Engineer: The target is calmodulin from Ciliophora, with this sequence: MNLSEDDIQFCQKAFSDYDEDGLGSINVSDLKLALDNIGCQLKEEELFKMISEVDEQNTGQIKFSDFLAIYYKLKYKNLSQDDQDTLDAFVAMGGNADKSGKVDAVELIRIVKEEFQMTIDIEGLIKEVDEDGSGEIEYSEFYQLLCSGYANEGN

The starting binder is: SEKEEIRKLQKSIRNLIKLIKKLRDYLEENPGEDPEILEAVREAIKEHGRILSINFQELMRRRRQ

Modelled complex:
């Protein structure tokens, strides 16, 4: 599984806040708090499911390797859901569910400015992804704009 | 974190796009529908968009130092 060094350090910091003895484990009662610190907010039902999957022996303890596996699973699930949401929005703007087709940049600008009344520089953002100035936004460009590329995660 | 706030903004914009499309589809299927309900939904969308703009500008201000 391919986690970045930054992801690992991020998880280590959050985990260490609850690993008071430095033994490499935290109480399951602290799991929600540790996950909240890294932006993984789970409903109670989902939390119990995750606990049962990693603490099958019901020890009440979560190892760092288990914590990291939970983070990876949730990050990957969230990315998959973000992908589907992005496709749904692409289709809503006139694209196709198989990711073919295009979105009219003028219409997207109009919706953001007039229907949402947002004051962000949407034209500038679109120009960054629509380099040829065609006024038509393909799925890859739409994805870059509204899922990953605008955020440009940083490293 | 800054990355997380941008992701939330992107997600909110995607949700608003889907909502406006559903509203437009509903209106096309129900052309005589109550205009007061339509306007209330449009105003709620605009208010949400204004809030998102404020949050985005605040994020950009913090990045600027």
């Amino acid at each position: 599984m391919n986690l970045s060094e930054d992801d690992i350090q991020f998880c280590q910091k959050a985990f260490s806040d609850y690993d008071e003895d430095g033994l490499g484990s935290i109480n399951v009662s602290d799991l929600k708090l540790a996950l909240d610190n890294i932006g993984c907010q789970l409903k109670e039902e989902e939390l119990f499911k995750m606990i049962s999957e990693v603490d099958e022996q019901n020890t009440g303890q979560i190892k760092f390797s288990d914590f990291l596996a939970i983070y990876y699973k949730l990050k990957y699930k969230n990315l998959s859901q973000d992908d589907q949401d992005t496709l749904d929005a692409f289709v809503a703007m006139g694209g196709n569910a198989d990711k073919s087709g295009k979105v009219d940049a003028v219409e997207l600008i109009r919706i953001v400015k007039e229907e949402f009344q947002m004051t962000i520089d949407i034209e500038g953002l679109i120009k960054e992804v629509d380099e040829d100035g065609s006024g038509e936004i393909e799925y890859s460009e739409f994805y870059q704009l509204l899922c990953s590329g605008y955020a440009n995660e940083g490293n | 974190s800054e990355k997380e706030e941008i992701r939330k903004l992107q997600k909110s914009i995607r949700n608003l796009i889907k909502l406006i499309k559903k509203l437009r589809d509903y209106l096309e299927e129900n052309p005589g529908e109550d205009p007061e309900i339509l306007e209330a939904v449009r105003e709620a969308i605009k208010e949400h968009g204004r809030i998102l703009s404020i949050n985005f500008q605040e994020l950009m201000r913090r990045r600027r130092q």

Analyst: All structures and binding effects here are predictions rather than measurements, and they may be mistaken.

Engineer: What does K3A+K46R do to the binder?

Analyst: It ranks worse, so the starting design remains our reference. The mutations remove a positive charge from helix 1 and preserve one on helix 2. Neither design is placed reliably on the target, so contacts cannot explain the difference.

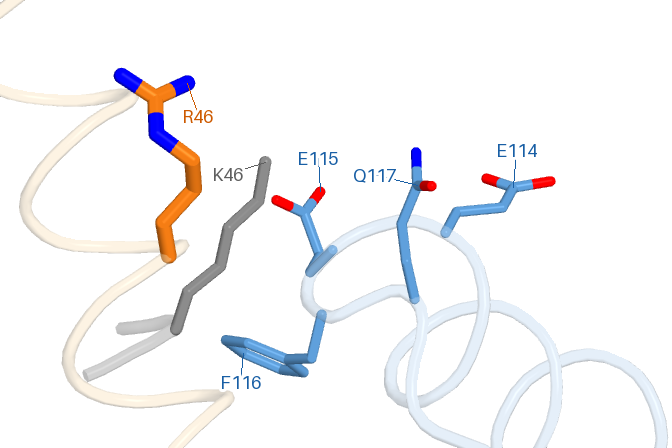
K46R near target E114 to Q117, with the old side chain gray, the new one orange and target residues blue. Only one of the repeated predictions is pictured each time, with dashes for its possible hydrogen bonds; the text counts only contacts that most of the models share.

Engineer: What about Q57N, on helix 2?

Analyst: That ranks better and becomes the reference. The binder now has a credible pose, with its N57 hydrogen bonding to the backbone of target T119. The shorter side chain may position its amide better for that bond.

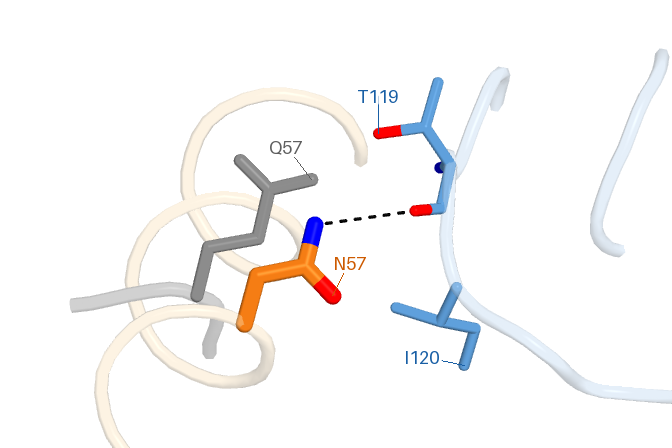
Q57N beside target T119 and I120.

Engineer: And adding K46R alone?

Analyst: The calculation favors it, and it is kept. Arginine rests against target Q117, as lysine does, while binder K3 and R7 gain contact with target G149. The benefit may come from a small shift in how the whole binder sits.

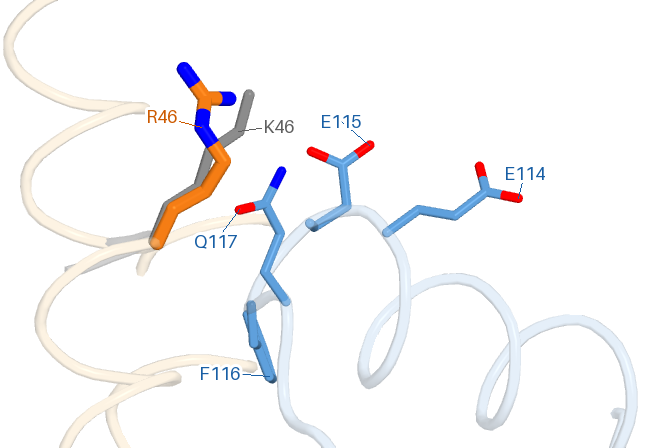
K46R with target E114, E115, F116 and Q117.

Engineer: How does F56Y fare on that helix?

Analyst: It ranks far worse and is dropped. Binder F56 lies against target I120 and L125, whereas the variant has no dependable pose. In this background, the added hydroxyl may be hard to accommodate beside those hydrophobic residues.

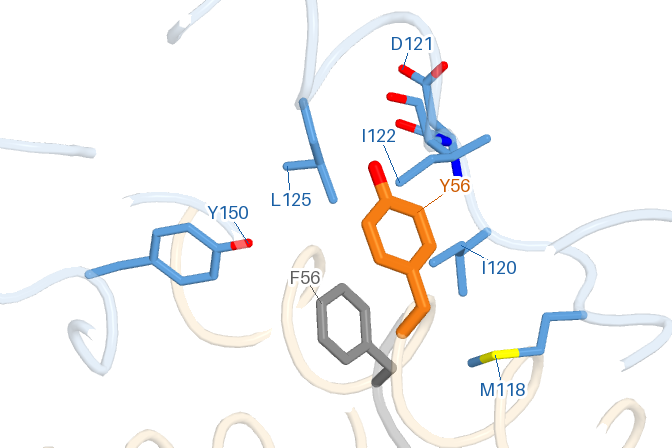
F56Y laid onto the reference pose, near target M118, I120 and L125.

Engineer: What happens with Q10K, on helix 1?

Analyst: The ranking is about the same, so glutamine stays. Binder Q10 hydrogen bonds to the target backbone at L145 and G149; lysine does so at Q144, L145 and S148. Both touch target L146 and C147, suggesting that either long hydrogen bond donor fits. Elsewhere, binder K11 gains a salt bridge to target D85, while binder K3 and R7 leave target G149.

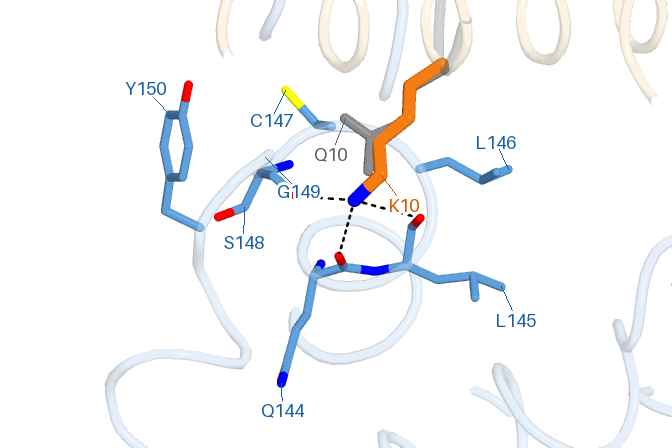
Q10K alongside target Q144 to Y150.

Engineer: And Q10G+K21E?

Analyst: That pair is strongly disfavored, with no reliable placement. Glycine removes the side chain that bonds to the target backbone and may loosen helix 1. Farther along, K21E reverses a charge where the binder meets target A92. Either mutation could be responsible.

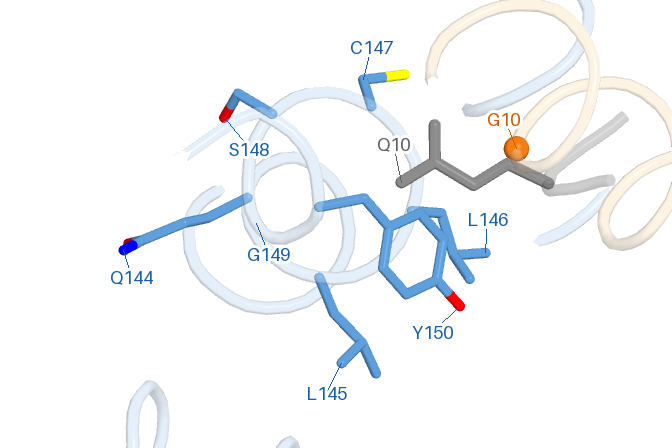
Q10G alongside target Q144 to Y150.

Engineer: What does K11R do?

Analyst: It comes out roughly level and is not kept. On helix 1, lysine only grazes target D82 and D85, while arginine forms a salt bridge with D82. An added ion pair need not improve predicted binding, perhaps because both charges give up contact with water.

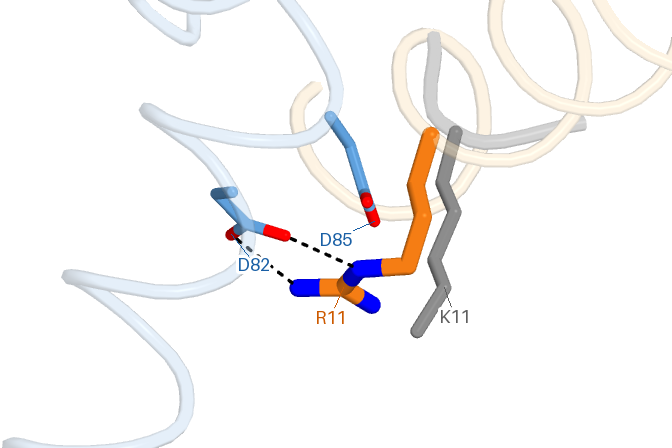
K11R with target D82 and D85.

Engineer: How about R46N?

Analyst: It ranks far worse, so arginine stays. Asparagine still touches target Q117, but binder K3 and R7 lose target G149, and binder R14 loses target A89. A shorter, neutral residue on helix 2 may therefore alter how helix 1 sits.

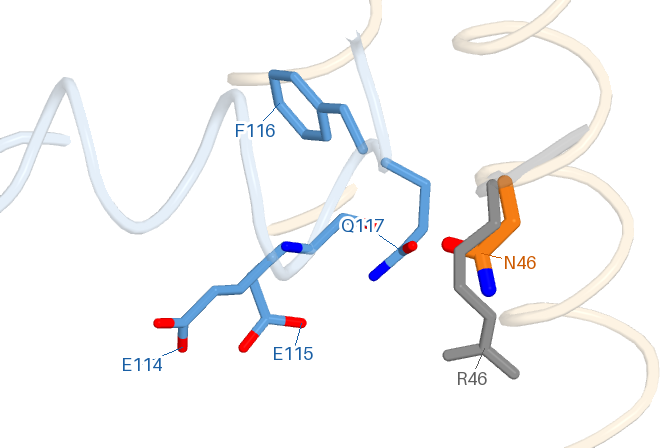
R46N near target E114 to Q117.

Engineer: And R50P, a turn farther along?

Analyst: The calculation strongly disfavors it. Binder R50 lies against target Q117 and hydrogen bonds to it, while the variant finds no convincing pose. Proline cannot supply that bond and, lacking a backbone NH, probably also distorts helix 2.

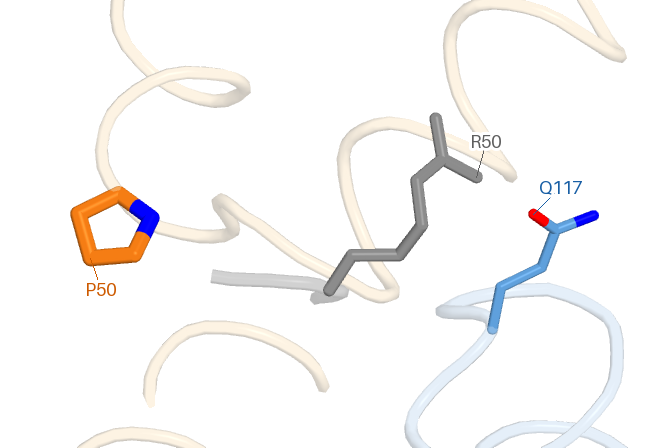
R50P laid onto the reference pose, beside target Q117.

Engineer: What comes of L16S+R24E+N57P?

Analyst: It ranks far worse, and its placement is uncertain. In the reference, binder L16 touches target F116, binder R24 pairs with target E107, and binder N57 meets the target's T119 backbone and I120. The variant combines a lost hydrophobic side chain, a reversed charge and a proline in helix 2, so no single cause can be assigned.

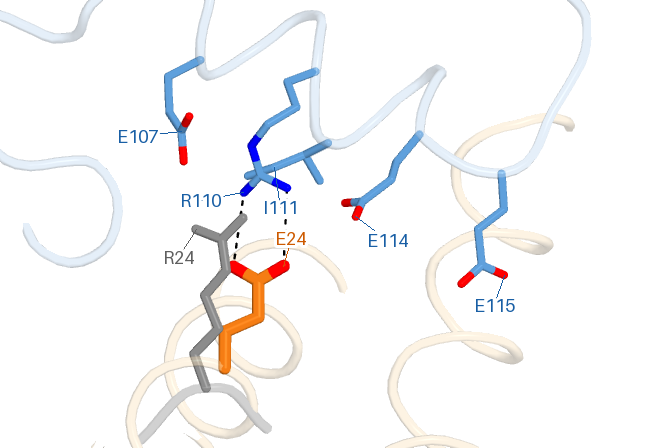
R24E near target E107, R110 and I111.

Engineer: And K21P+R24E, both on helix 1?

Analyst: This ranks worse, leaving the reference unchanged. Proline keeps the contact with target A92, though it may strain the helix. Glutamate ends the like-charge pairing with target R110 but loses the salt bridge to target E107 and finds no steady partner. Binder K3, R7 and Q10 also lose contacts with target G149, although binder N57 gains a hydrogen bond to target T119. The mutations' effects cannot be separated.

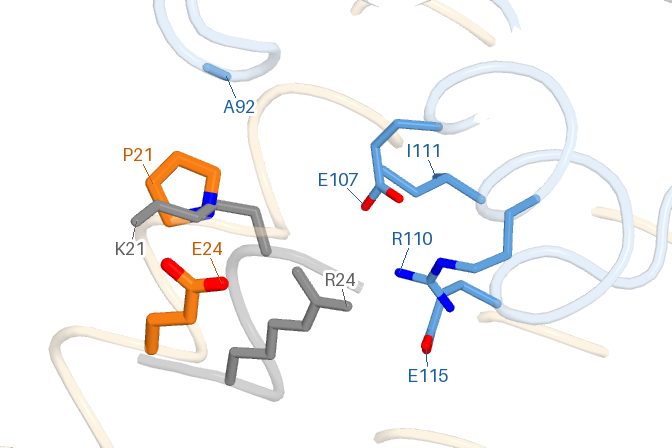
K21P+R24E with target A92, E107 and R110.

Engineer: What about R14L+G49M?

Analyst: It is heavily disfavored and has no trustworthy pose. On helix 1, R14 forms a salt bridge with target D82 and hydrogen bonds to the target's T86 and L146 backbone, none of which leucine's side chain can do. On helix 2, G49 skims target F116, Q117 and M118, where methionine might crowd the interface. Both explanations are plausible.

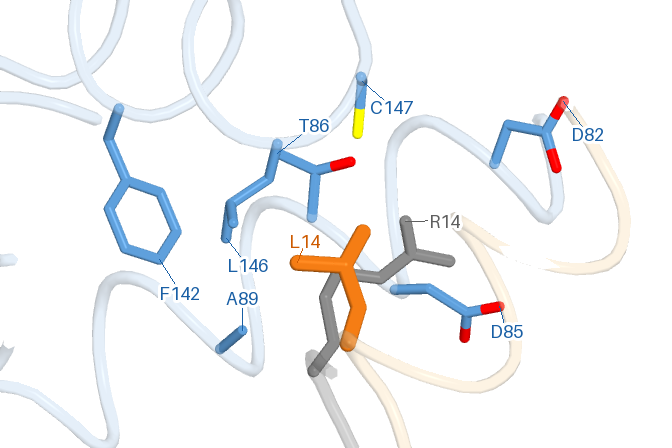
R14L among target D82, D85, T86, A89 and L146.

Engineer: How does I6L+I20H do, on helix 1?

Analyst: It ranks better, and both mutations carry forward. Binder H20 keeps isoleucine's contacts with target E115 and F116 and adds I111; a polar ring may suit this partly charged, partly hydrophobic patch. Binder L6 only brushes target G149, where isoleucine meets both G149 and Y150, and binder K3 and R7 also leave G149. Meanwhile, binder K11 gains a salt bridge to target D85, and binder R24 moves clear of target R110. Neither mutation can take sole credit.

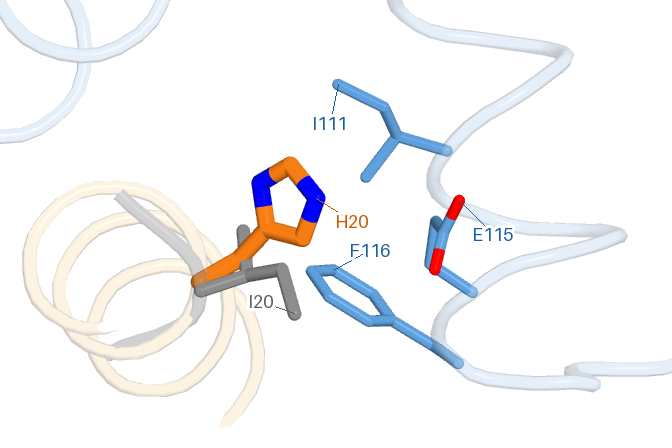
I20H against target I111, E115 and F116.

Engineer: And R7A+I17F+R46Y?

Analyst: That combination ranks far worse and is discarded. R7A removes a salt bridge with target D82. On helix 1, I17 touches target A89, M93 and F116; phenylalanine gives up A89 but adds target L108, I111, V112 and L146. On helix 2, Y46 touches target E115 and Q117, while binder R50 loses its hold on Q117. The lost polar interactions may outweigh the wider packing, or the rings may fit poorly.

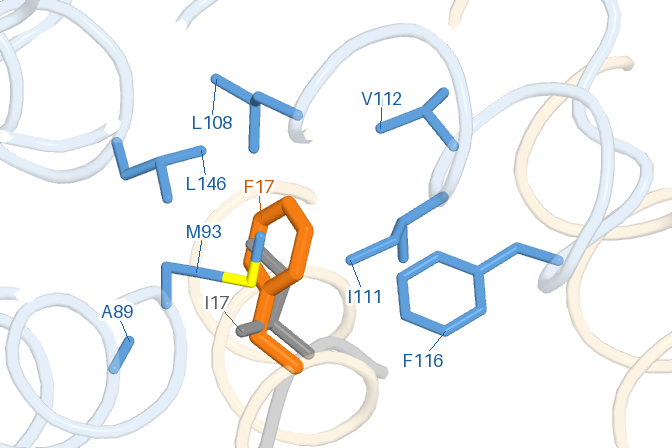
I17F among target M93, L108, I111, V112, F116 and L146.

Engineer: What does K3T change?

Analyst: The ranking hardly moves, so lysine stays. Near the start of helix 1, K3 has no lasting target partner, and threonine merely brushes target G149. Binder R24 also comes close to the like charge of target R110 again.

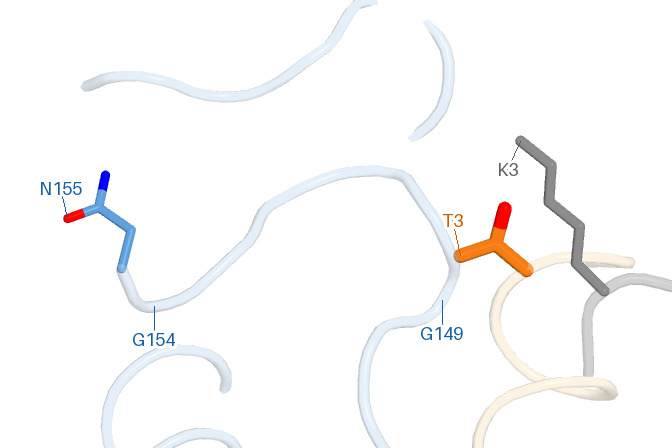
K3T near target G149, G154 and N155.

Engineer: How about E2F+L52I+F56Y?

Analyst: The calculation favors it, making it the new reference. On helix 1, F2 just reaches target N155, where glutamate has no steady contact. On helix 2, I52 sits against target M118, which leucine only grazes, and Y56 keeps target I120 but loses L125.

Binder Q10 gains a hydrogen bond to the backbone of target S148, and binder R24 pairs with target E107 while lying near R110. Binder R50 loses its packing against target Q117, and binder N57 its bond to the target's T119 backbone. Since F56Y alone is strongly disfavored in an earlier reference, its effect seems to depend on context. Binder I52, a turn away, may help accommodate it, but no variant isolates that.

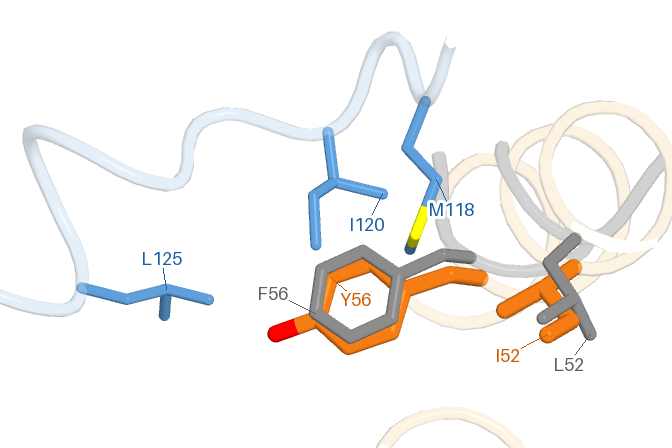
L52I+F56Y with target M118, I120 and L125.

Engineer: And K3A by itself?

Analyst: It ranks about the same and is not adopted. Lysine lightly touches target G149, A151 and E153, while alanine settles against E153. As with threonine, this suggests that the side chain here matters little in these references.

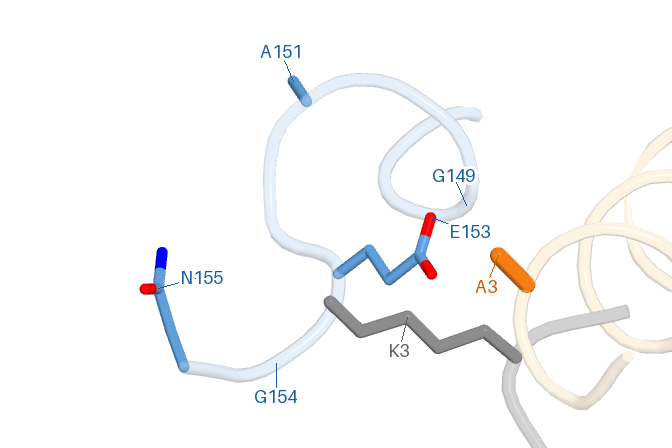
K3A near target G149, A151 and E153.

Engineer: What happens with R7L+Q10V+N57V?

Analyst: It ranks far worse, without a reliable pose. In the reference, binder R7 rests on target Y150, binder Q10 hydrogen bonds to target L145, S148 and G149, and binder N57 to target T119. The hydrophobic replacements cannot make those side-chain bonds, which probably contributes, though their individual costs are unknown.

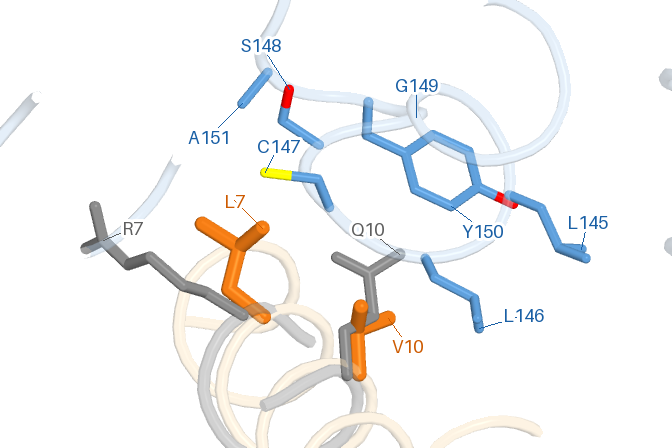
R7L+Q10V alongside target L145 to A151.

Engineer: Which design ranks best overall?

Analyst: The one carrying E2F+I6L+I20H+K46R+L52I+F56Y+Q57N. It ranks far better than the start and has a confidently predicted interface. Its sequence is: SFKEELRKLQKSIRNLIKLHKKLRDYLEENPGEDPEILEAVREAIREHGRIISINYNELMRRRRQ

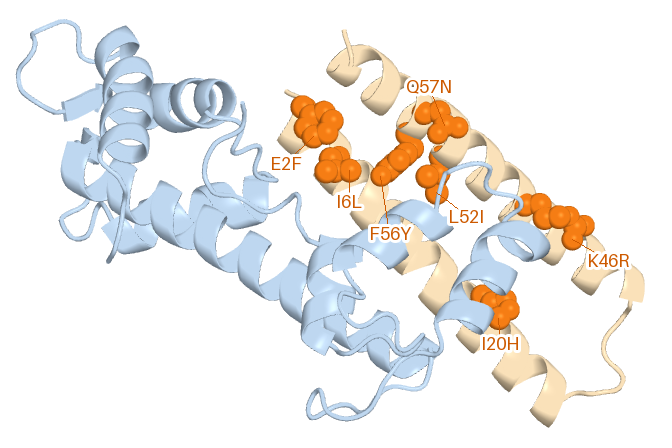
The final complex, with the target pale blue, the binder pale orange and side chains that differ from the start as orange spheres.

Engineer: So what does this target want from a binder?

Analyst: The predictions favor a hydrophobic center bordered by positive charges and hydrogen bond donors. Binder I13, L16, I17, I45 and I52 cover the target surface formed by A89, M93, F116, M118 and L146. At its edge, the ring of binder H20 meets target I111 and F116 and hydrogen bonds to E115, while binder Y56 rests on target I120.

On helix 1, the favored design pairs R14 with target D82, K11 and K18 with target D85, and R24 with target E107. Binder position 10 suits a long donor, glutamine or lysine, that reaches the target backbone around L145. On helix 2, the predictions favor arginines at 46 and 50 beside target Q117, and the small polar S53 and N57 beside target T119. Several of these roles rest on modelled contacts alone.

The calculation disfavors shortening binder R46 to asparagine, along with variants that put proline in a helix, glutamate at binder position 21 or 24, or nonpolar residues at 10, 14 or 57, though most of that evidence comes from combined mutations. Tyrosine at binder position 56 is favored only in company with other changes, and extra contacts alone do not ensure better predicted binding.